Mutational analysis of a nanobody designed against a nuclear transport factor 2 family protein

The target is a nuclear transport factor 2 family protein from Pseudomonadota, or possibly one domain of it: MNEKPSTALNEALRSQISVADEQRVVALISGDRTALEGILSDELVYVHSSGREETKELYINRILEGMYDYRSFVTTRRELRVQGDLVLDNGDADIDIVVNGTMREIASRFLMVWRNEEGNWRLFRFHGVSIARETTSQ

The starting nanobody has the sequence: EVQLVESGGGLVQPGGSLRLSCVGSGRILGNNPAGWYRQAPGQEPEFLARIKFGDRTTYADSVKGRFTISRDLAKSTVYLQMDYLKPEDTAVYYCNAFVPSLIGDAWGQGTQVTVSS

Predicted structure:
Amino acid sequence: MNEKPSTALNEALRSQISVADEQRVVALISGDRTALEGILSDELVYVHSSGREETKELYINRILEGMYDYRSFVTTRRELRVQGDLVLDNGDADIDIVVNGTMREIASRFLMVWRNEEGNWRLFRFHGVSIARETTSQ
Amino acid sequence: EVQLVESGGGLVQPGGSLRLSCVGSGRILGNNPAGWYRQAPGQEPEFLARIKFGDRTTYADSVKGRFTISRDLAKSTVYLQMDYLKPEDTAVYYCNAFVPSLIGDAWGQGTQVTVSS
């Protein structure tokens, strides 16, 4: 017996999360306060690959003051799981960011948690770790 | 279709000034981030200046105090005013801008600046 529950729902959900994440990336790169405040949950906890943990306001302020200058954020793999009003978003991304004037090129393996807040998907959690980029097979 | 076109390059003596312009097709040079880079032959591009949402600006240390980035939203144009030019400022100068629909940058063709006595 093949199990295909929620296939159409998963496609719609993938589209919704993809749109929300594109909005997030545009807001990061643009440094638009209003856009950032709209896509990030007020309860956001953002954990960087360094282990630094930031709340919504601190994260936004560091983007606006230029400590974090995002140049690109490209998700290369995404796997979603629905849990109530949450979506668990496991994936990989290539991130180019200038941090305090120093260019960083990060391959990140992440968990994002999206929460539906009154009909809007907002980023509730981010936890990333740096990984090595695999460019040569054995 | 997204296009950026630089102009204003040329030959100038040390101590002189130039103003570079970057004109964007359509709406691409709104409040989205835009910037200027330069590249000498055989080298990687060097960041010079960037203007972001709310007209926030940042500059590379090598040009701070001599170069000024600005923009005119009505003309879809970003400028680089370059003062007190030195021979080491000789390079091809490129503008770029973030394009939200591409979630990526568009680049101009470049304009040559040569500072020589």

The site spans the target's helical residues Val19, Glu22, Gln23, Val26, Leu28, Ile29 and Ser30, the loop residues Gly31 and Asp32, and a stretch from Ile63 to Arg71 that runs from helix to strand. Initially, the nanobody's CDR3 lies against Glu22, Val26 and Ile29 of the target, CDR1 against Ser30, and CDR2 against Asp32, Leu64, Asp69 and Arg71. Numbering is sequential along each chain, not by an antibody scheme.

All structures and effects on binding are computed, and none is measured. Each design mutates the incumbent, the best nanobody so far, and is compared with it. Mutations carry forward only when a design becomes the incumbent.

The first design combines R56I and F98L. Arg56 in CDR2 lies against target Leu64 and hydrogen bonds to its backbone, while Phe98 in CDR3 covers target Val26 and Ile29. The pair is predicted to weaken binding greatly, and no reliable complex emerges. Isoleucine has no side-chain hydrogen bond donor and leucine offers less surface than phenylalanine, so either change could be responsible.

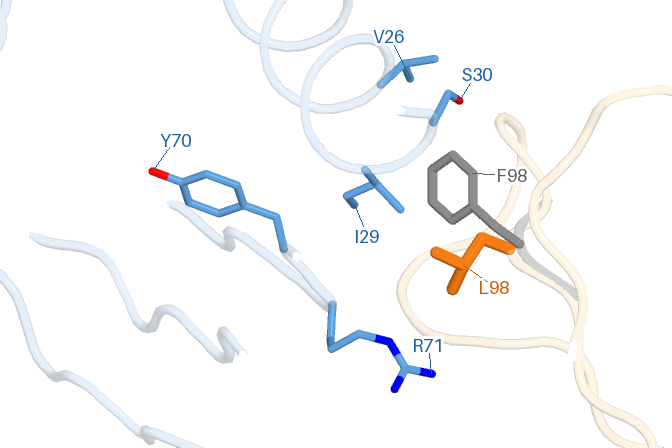
F98L, overlaid on the earlier pose near target Val26, Ile29 and Arg71, with the old side chain gray, the new one orange and target residues blue. Each close-up shows one of several predicted models, with close polar atoms joined by dashes; the text goes by what most predictions agree on, which may be fewer bonds.

F53H and N96E come next. Phe53 in CDR2 rests on target Asp32, and Asn96 in CDR3 has no lasting contact with the target. Predicted binding is much weaker. The binding geometry is uncertain, so the effects of the more polar ring and the added negative charge cannot be separated.

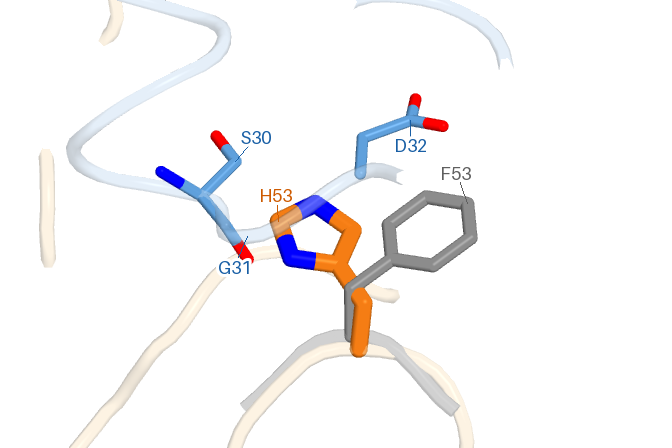
F53H, overlaid on the earlier pose beside target Ser30, Gly31 and Asp32.

D105F replaces a CDR3 aspartate that does not engage the target. It is predicted to leave binding essentially unchanged and is not retained. The new ring reaches target Ile29, but this hydrophobic contact apparently adds little, perhaps because the nanobody's Phe98 already covers that residue.

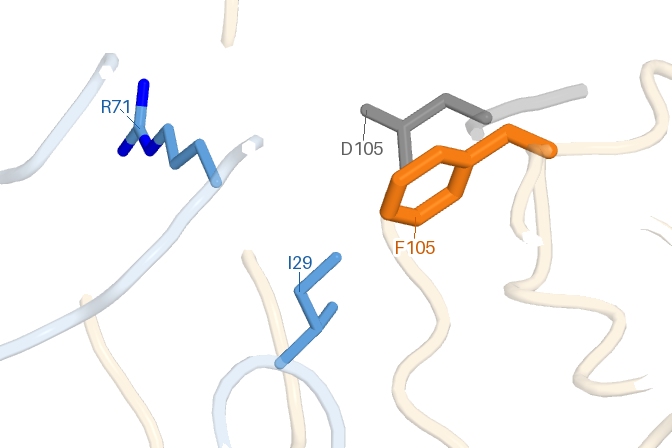
D105F with target Ile29 and Arg71.

Another design pairs R56F, at the arginine bonded to target Leu64, with I103Y, at a CDR3 isoleucine that lies against target Glu22. These mutations are predicted to weaken binding. The model does not place the nanobody dependably; the removal of a hydrogen bond donor at 56 and the added bulk at 103 are both plausible causes.

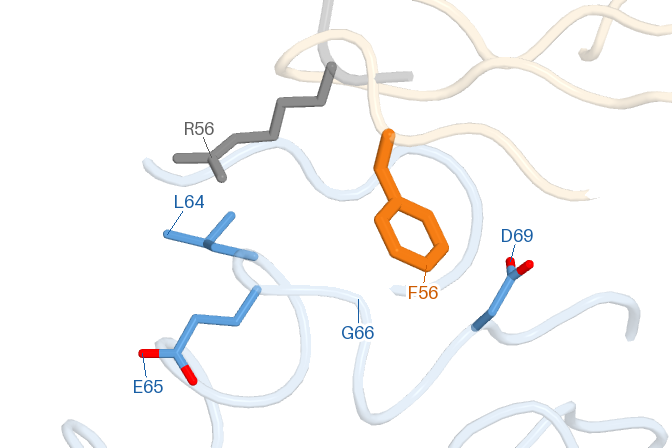
R56F near target Leu64, Glu65, Gly66 and Asp69.

L102K and G104K put lysines at two CDR3 positions that make no consistent target contact. Together they are predicted to strengthen binding, and the design becomes the incumbent. Neither lysine forms a lasting contact, so direct interactions do not explain the gain. General attraction to the site's acidic residues is one possibility.

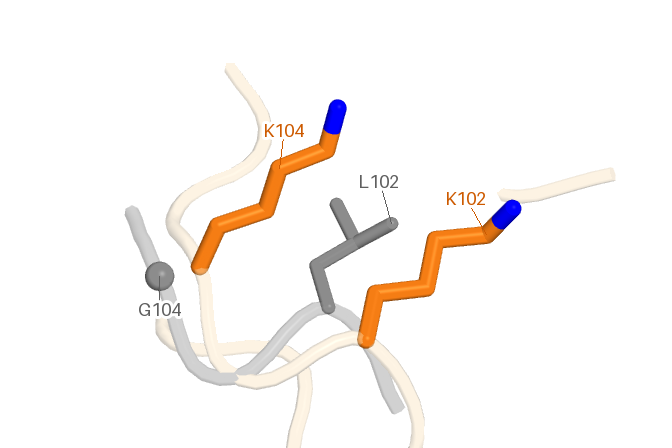
L102K and G104K, with no target residue close enough to be drawn.

I28T alters a CDR1 residue without a stable target contact, and the accompanying F53V removes the ring that rests on target Asp32. Binding is predicted to strengthen, making this the incumbent. Thr28 remains uninvolved, Val53 settles against target Ser30, and the nanobody's Pro33 loses a contact it had with target Ile29. A compact side chain may suit the end of this target helix, although neither mutation is tested alone.

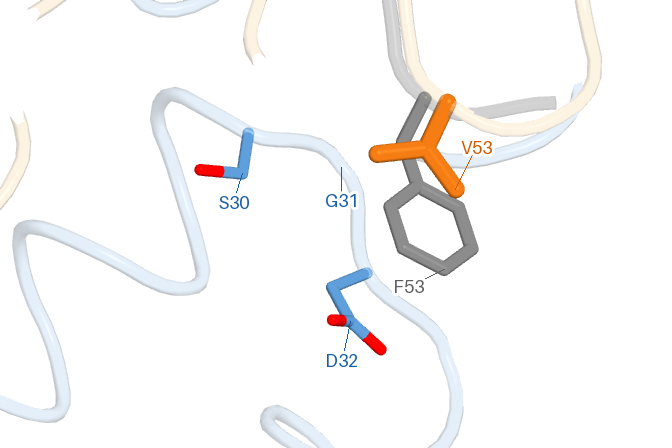
F53V beside target Ser30, Gly31 and Asp32.

The following design combines R50S with F98L, at the ring covering target Val26 and Ile29. Arg50 in CDR2 forms a salt bridge with target Asp69 and lies against target Arg71 despite their like charges. The pair is predicted to weaken binding sharply. No credible pose results, possibly because a charge pair and some hydrophobic surface are removed at once.

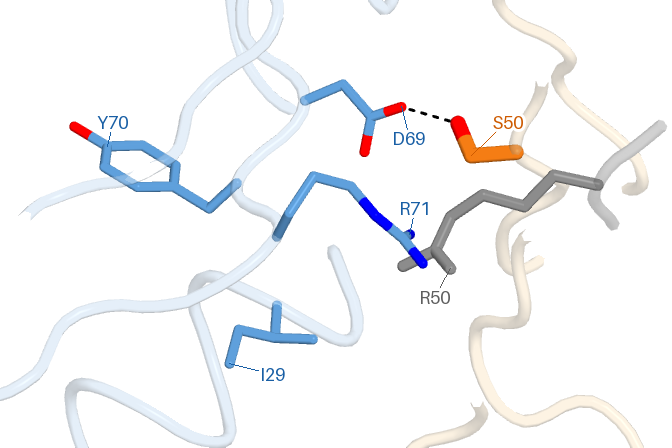
R50S near target Ile29, Asp69, Tyr70 and Arg71.

P33A changes the CDR1 proline that sits on target Ser30, while G54N adds a side chain at a CDR2 position with no regular contact. The predicted result is substantially weaker binding. Ala33 only grazes target Ile29, and Asn54 only brushes target Gly31 and Leu64. The nanobody's Val53 gains contact with target Asp32, but its Arg56 loses a hydrogen bond it had to the backbone of target Gly31. Replacing the glycine may distort CDR2, though the alanine could also contribute.

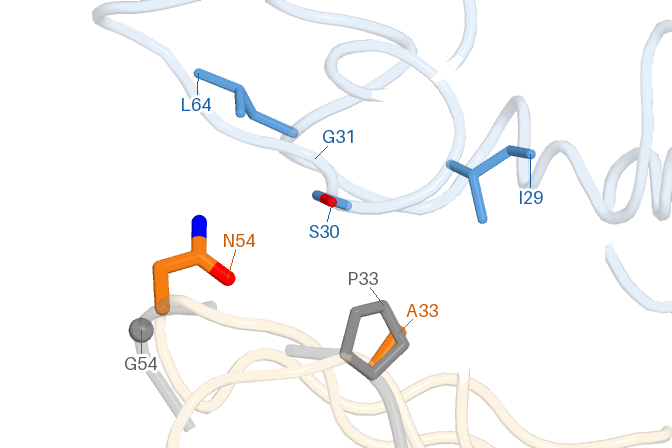
P33A and G54N with target Ile29, Ser30, Gly31 and Leu64.

P33F and R50Q replace the proline on target Ser30 and the arginine paired with target Asp69. This combination is predicted to weaken binding severely and yields no well-defined complex. Phenylalanine may be too large for the space at Ser30, and neutral glutamine cannot form the salt bridge.

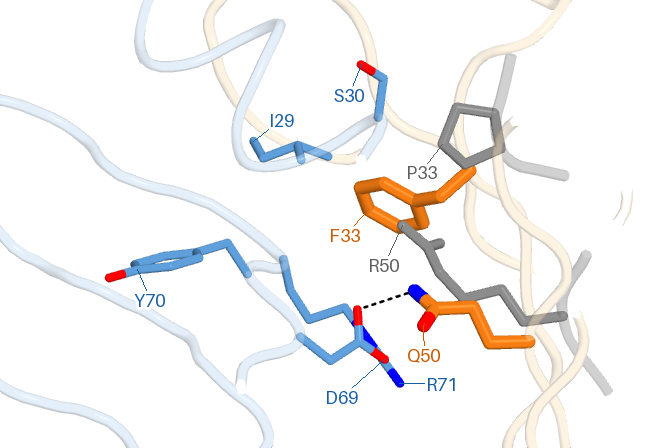
R50Q and P33F near target Ile29, Ser30, Asp69 and Arg71.

F98P alone exchanges the ring over target Val26 and Ile29 for proline. Predicted binding weakens greatly, and the nanobody's placement becomes uncertain. Proline restricts the backbone and has a much shorter reach, which probably leaves part of this hydrophobic patch uncovered.

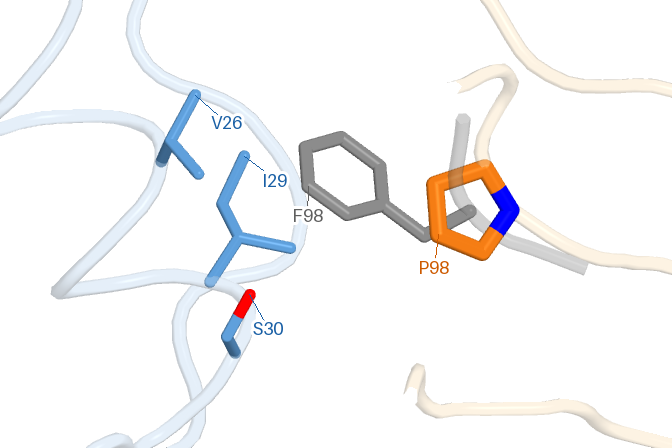
F98P, overlaid on the earlier pose near target Val26, Ile29 and Ser30.

F98K places lysine at the same position, again facing target Val26 and Ile29. It is predicted to weaken binding markedly, with no trustworthy pose. A flexible, charged side chain is likely a poor cover for two aliphatic residues.

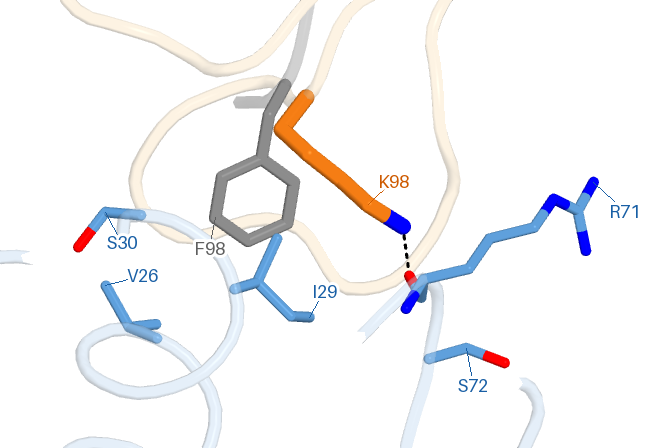
F98K near target Val26, Ile29, Ser30 and Arg71.

Three CDR3 mutations are then combined: F98P, I103V and D105F. In the incumbent, Phe98 covers target Val26 and Ile29, Ile103 touches target Glu22 and Val26, and Asp105 has no stable partner. The set is predicted to strengthen binding and becomes the incumbent.

The pose shifts, with Pro98 on target Val26, Val103 on target Val19, and Phe105 across both Val26 and Ile29. The nanobody's Arg50 leaves target Asp69 and Arg71 for Ile29, while its framework Phe47 meets Arg71 and its Thr58 hydrogen bonds to Asp69. Phe105 appears to take over the role of Phe98, which would explain why proline is now accommodated and why D105F alone added little. The contribution of I103V is not isolated.

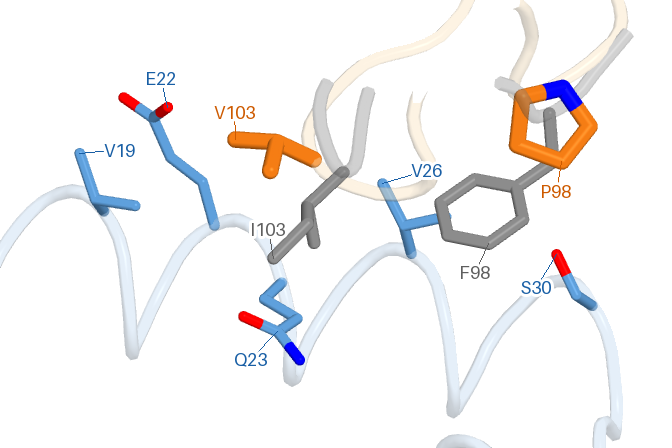
I103V and F98P near target Val19, Glu22, Gln23 and Val26, with the earlier nanobody overlaid on the new pose.

S101A removes the hydroxyl from a CDR3 serine with no persistent target contact. The mutation is predicted to weaken binding drastically, leaving no dependable pose. Interface contacts do not account for this; the serine may help hold the loop in shape.

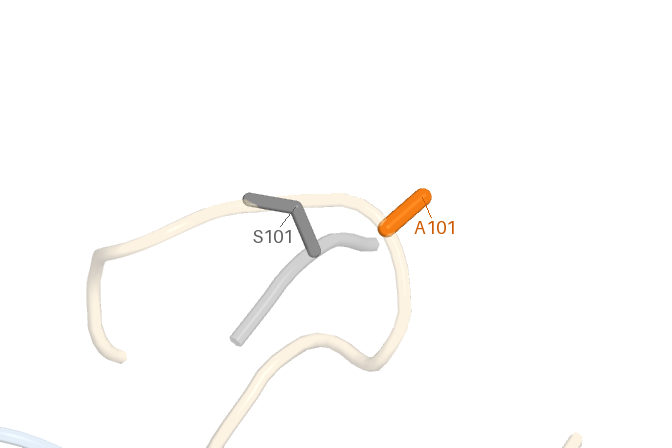
S101A, with no target residue close enough to be drawn.

V53G removes a CDR2 side chain that, in the shifted pose, no longer touches the target consistently. A large weakening of binding is predicted, and the complex is poorly defined. No lost contact explains it, but glycine may make the loop too flexible.

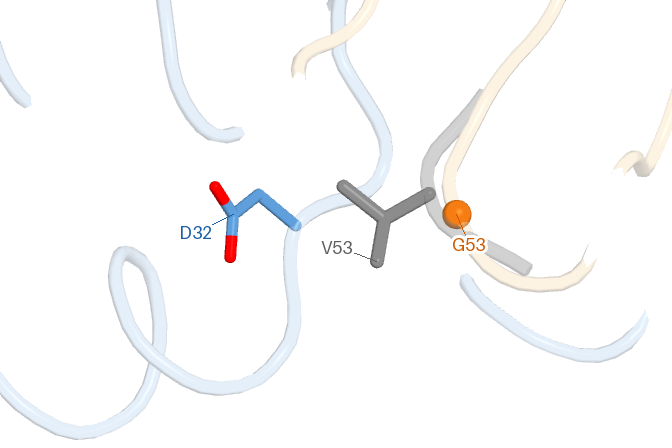
V53G, overlaid on the earlier pose near target Asp32.

P33A is now made alone, at the proline that still rests on target Ser30. It is predicted to strengthen binding greatly, and the design becomes the incumbent. Ala33 keeps the Ser30 contact, and CDR2 gains three interactions. Its Lys52 hydrogen bonds to the backbone of target Ile29, its Val53 forms a backbone-to-backbone hydrogen bond with target Ser30, and its Arg56 lies against target Gly66. The smaller residue probably lets CDR2 approach the helix end more closely. The earlier design with P33A also carried G54N and preceded the pose shift, and either difference could explain the contrast.

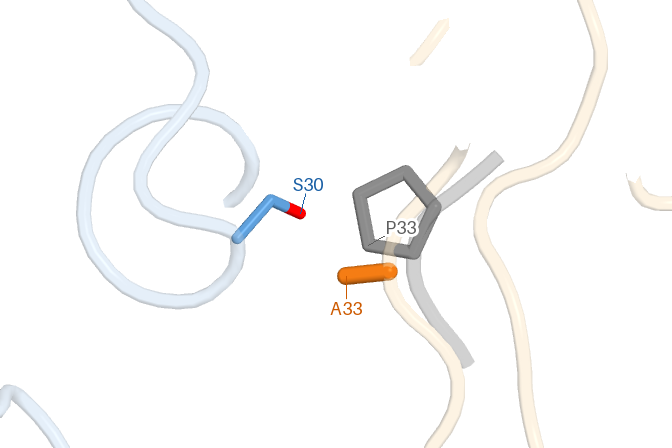
P33A beside target Ser30.

R50D reverses the charge of the arginine that now lies against target Ile29. Binding is predicted to weaken sharply, and no reliable pose is found. Aspartate lacks the long aliphatic stem that can reach Ile29, and it may be repelled by nearby target Asp69.

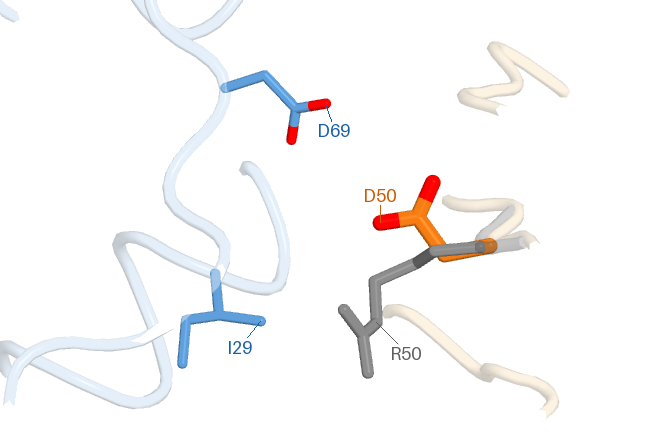
R50D, overlaid on the earlier pose near target Ile29 and Asp69.

V53K is paired with V103I. Val53 touches target Asp32 and bonds to the Ser30 backbone, while Val103 now lies against target Glu22 and Gln23. The pair is predicted to weaken binding. Lys53 keeps the Asp32 contact and adds a salt bridge, but the backbone hydrogen bond is lost, and Ile103 contacts target Val19 and Gln23. An exposed charge pair may not repay the lost bond, although the larger residue at 103 could also be at fault.

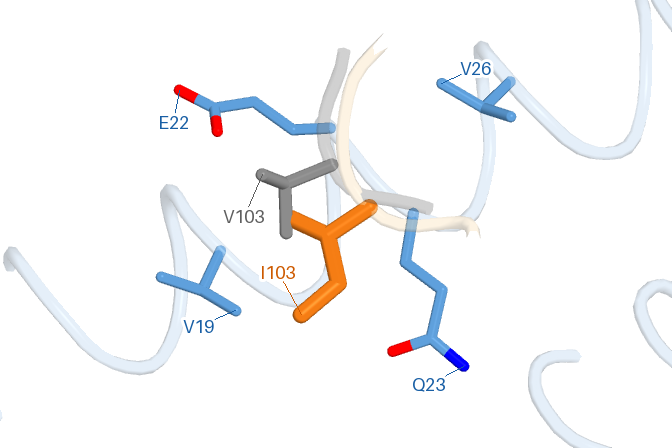
V103I with target Val19, Glu22, Gln23 and Val26.

R50Y and R56K replace the arginines lying against target Ile29 and Gly66, respectively. They are predicted to weaken binding substantially, and the model gives no convincing arrangement. Tyrosine removes a charge and adds a rigid ring, while lysine keeps the charge but lacks the flat guanidinium group. Either could disturb the fit.

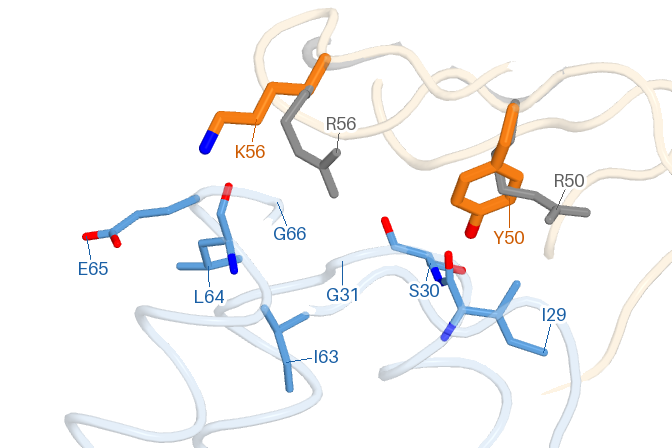
R50Y and R56K, overlaid on the earlier pose near target Ile29, Leu64, Glu65 and Gly66.

The best design carries I28T, P33A, F53V, F98P, L102K, I103V, G104K and D105F. It has a confidently modelled interface and is predicted to bind far more strongly than the starting nanobody. Its sequence is: EVQLVESGGGLVQPGGSLRLSCVGSGRTLGNNAAGWYRQAPGQEPEFLARIKVGDRTTYADSVKGRFTISRDLAKSTVYLQMDYLKPEDTAVYYCNAPVPSKVKFAWGQGTQVTVSS

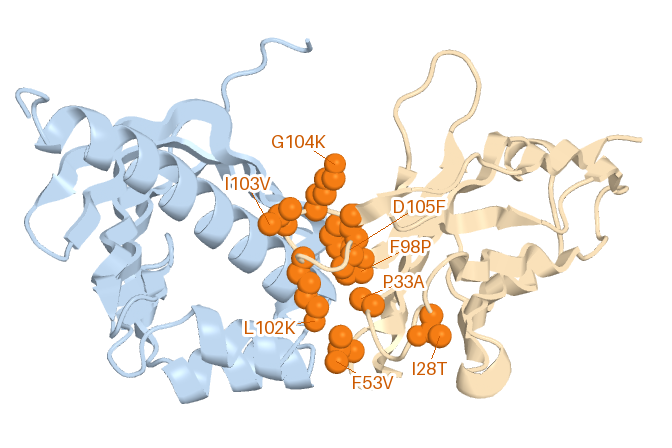
The final complex, with the target pale blue, the nanobody pale orange and the side chains that differ from the start as orange spheres.

The predictions favor an aromatic ring over the target's Val26 and Ile29, supplied here by the nanobody's Phe105 with Pro98 beside it, and a compact hydrophobic Val103 against target Glu22 and Gln23. At the helix end, they favor a small Ala33 on target Ser30, with Lys52 and Val53 hydrogen bonding to the target's backbone. The acidic residues are met by lysines, with the nanobody's Lys52 pairing with target Asp69 and its Lys102 now pairing with target Asp32. Along the target's strand, the nanobody's Thr58 hydrogen bonds to Asp69 and Arg71, while its Phe47 and the backbone of its Tyr59 also engage Arg71.

The predictions disfavor removing the ring at nanobody position 98 without supplying another, placing glycine at 53 or aspartate at 50, and replacing Ser101 with alanine. Every design that replaces Arg50 or Arg56 has weaker predicted binding, although only R50D isolates one of them. Bulk at 33 or 103 and a side chain at 54 are also suspect, on the less certain evidence of paired mutations.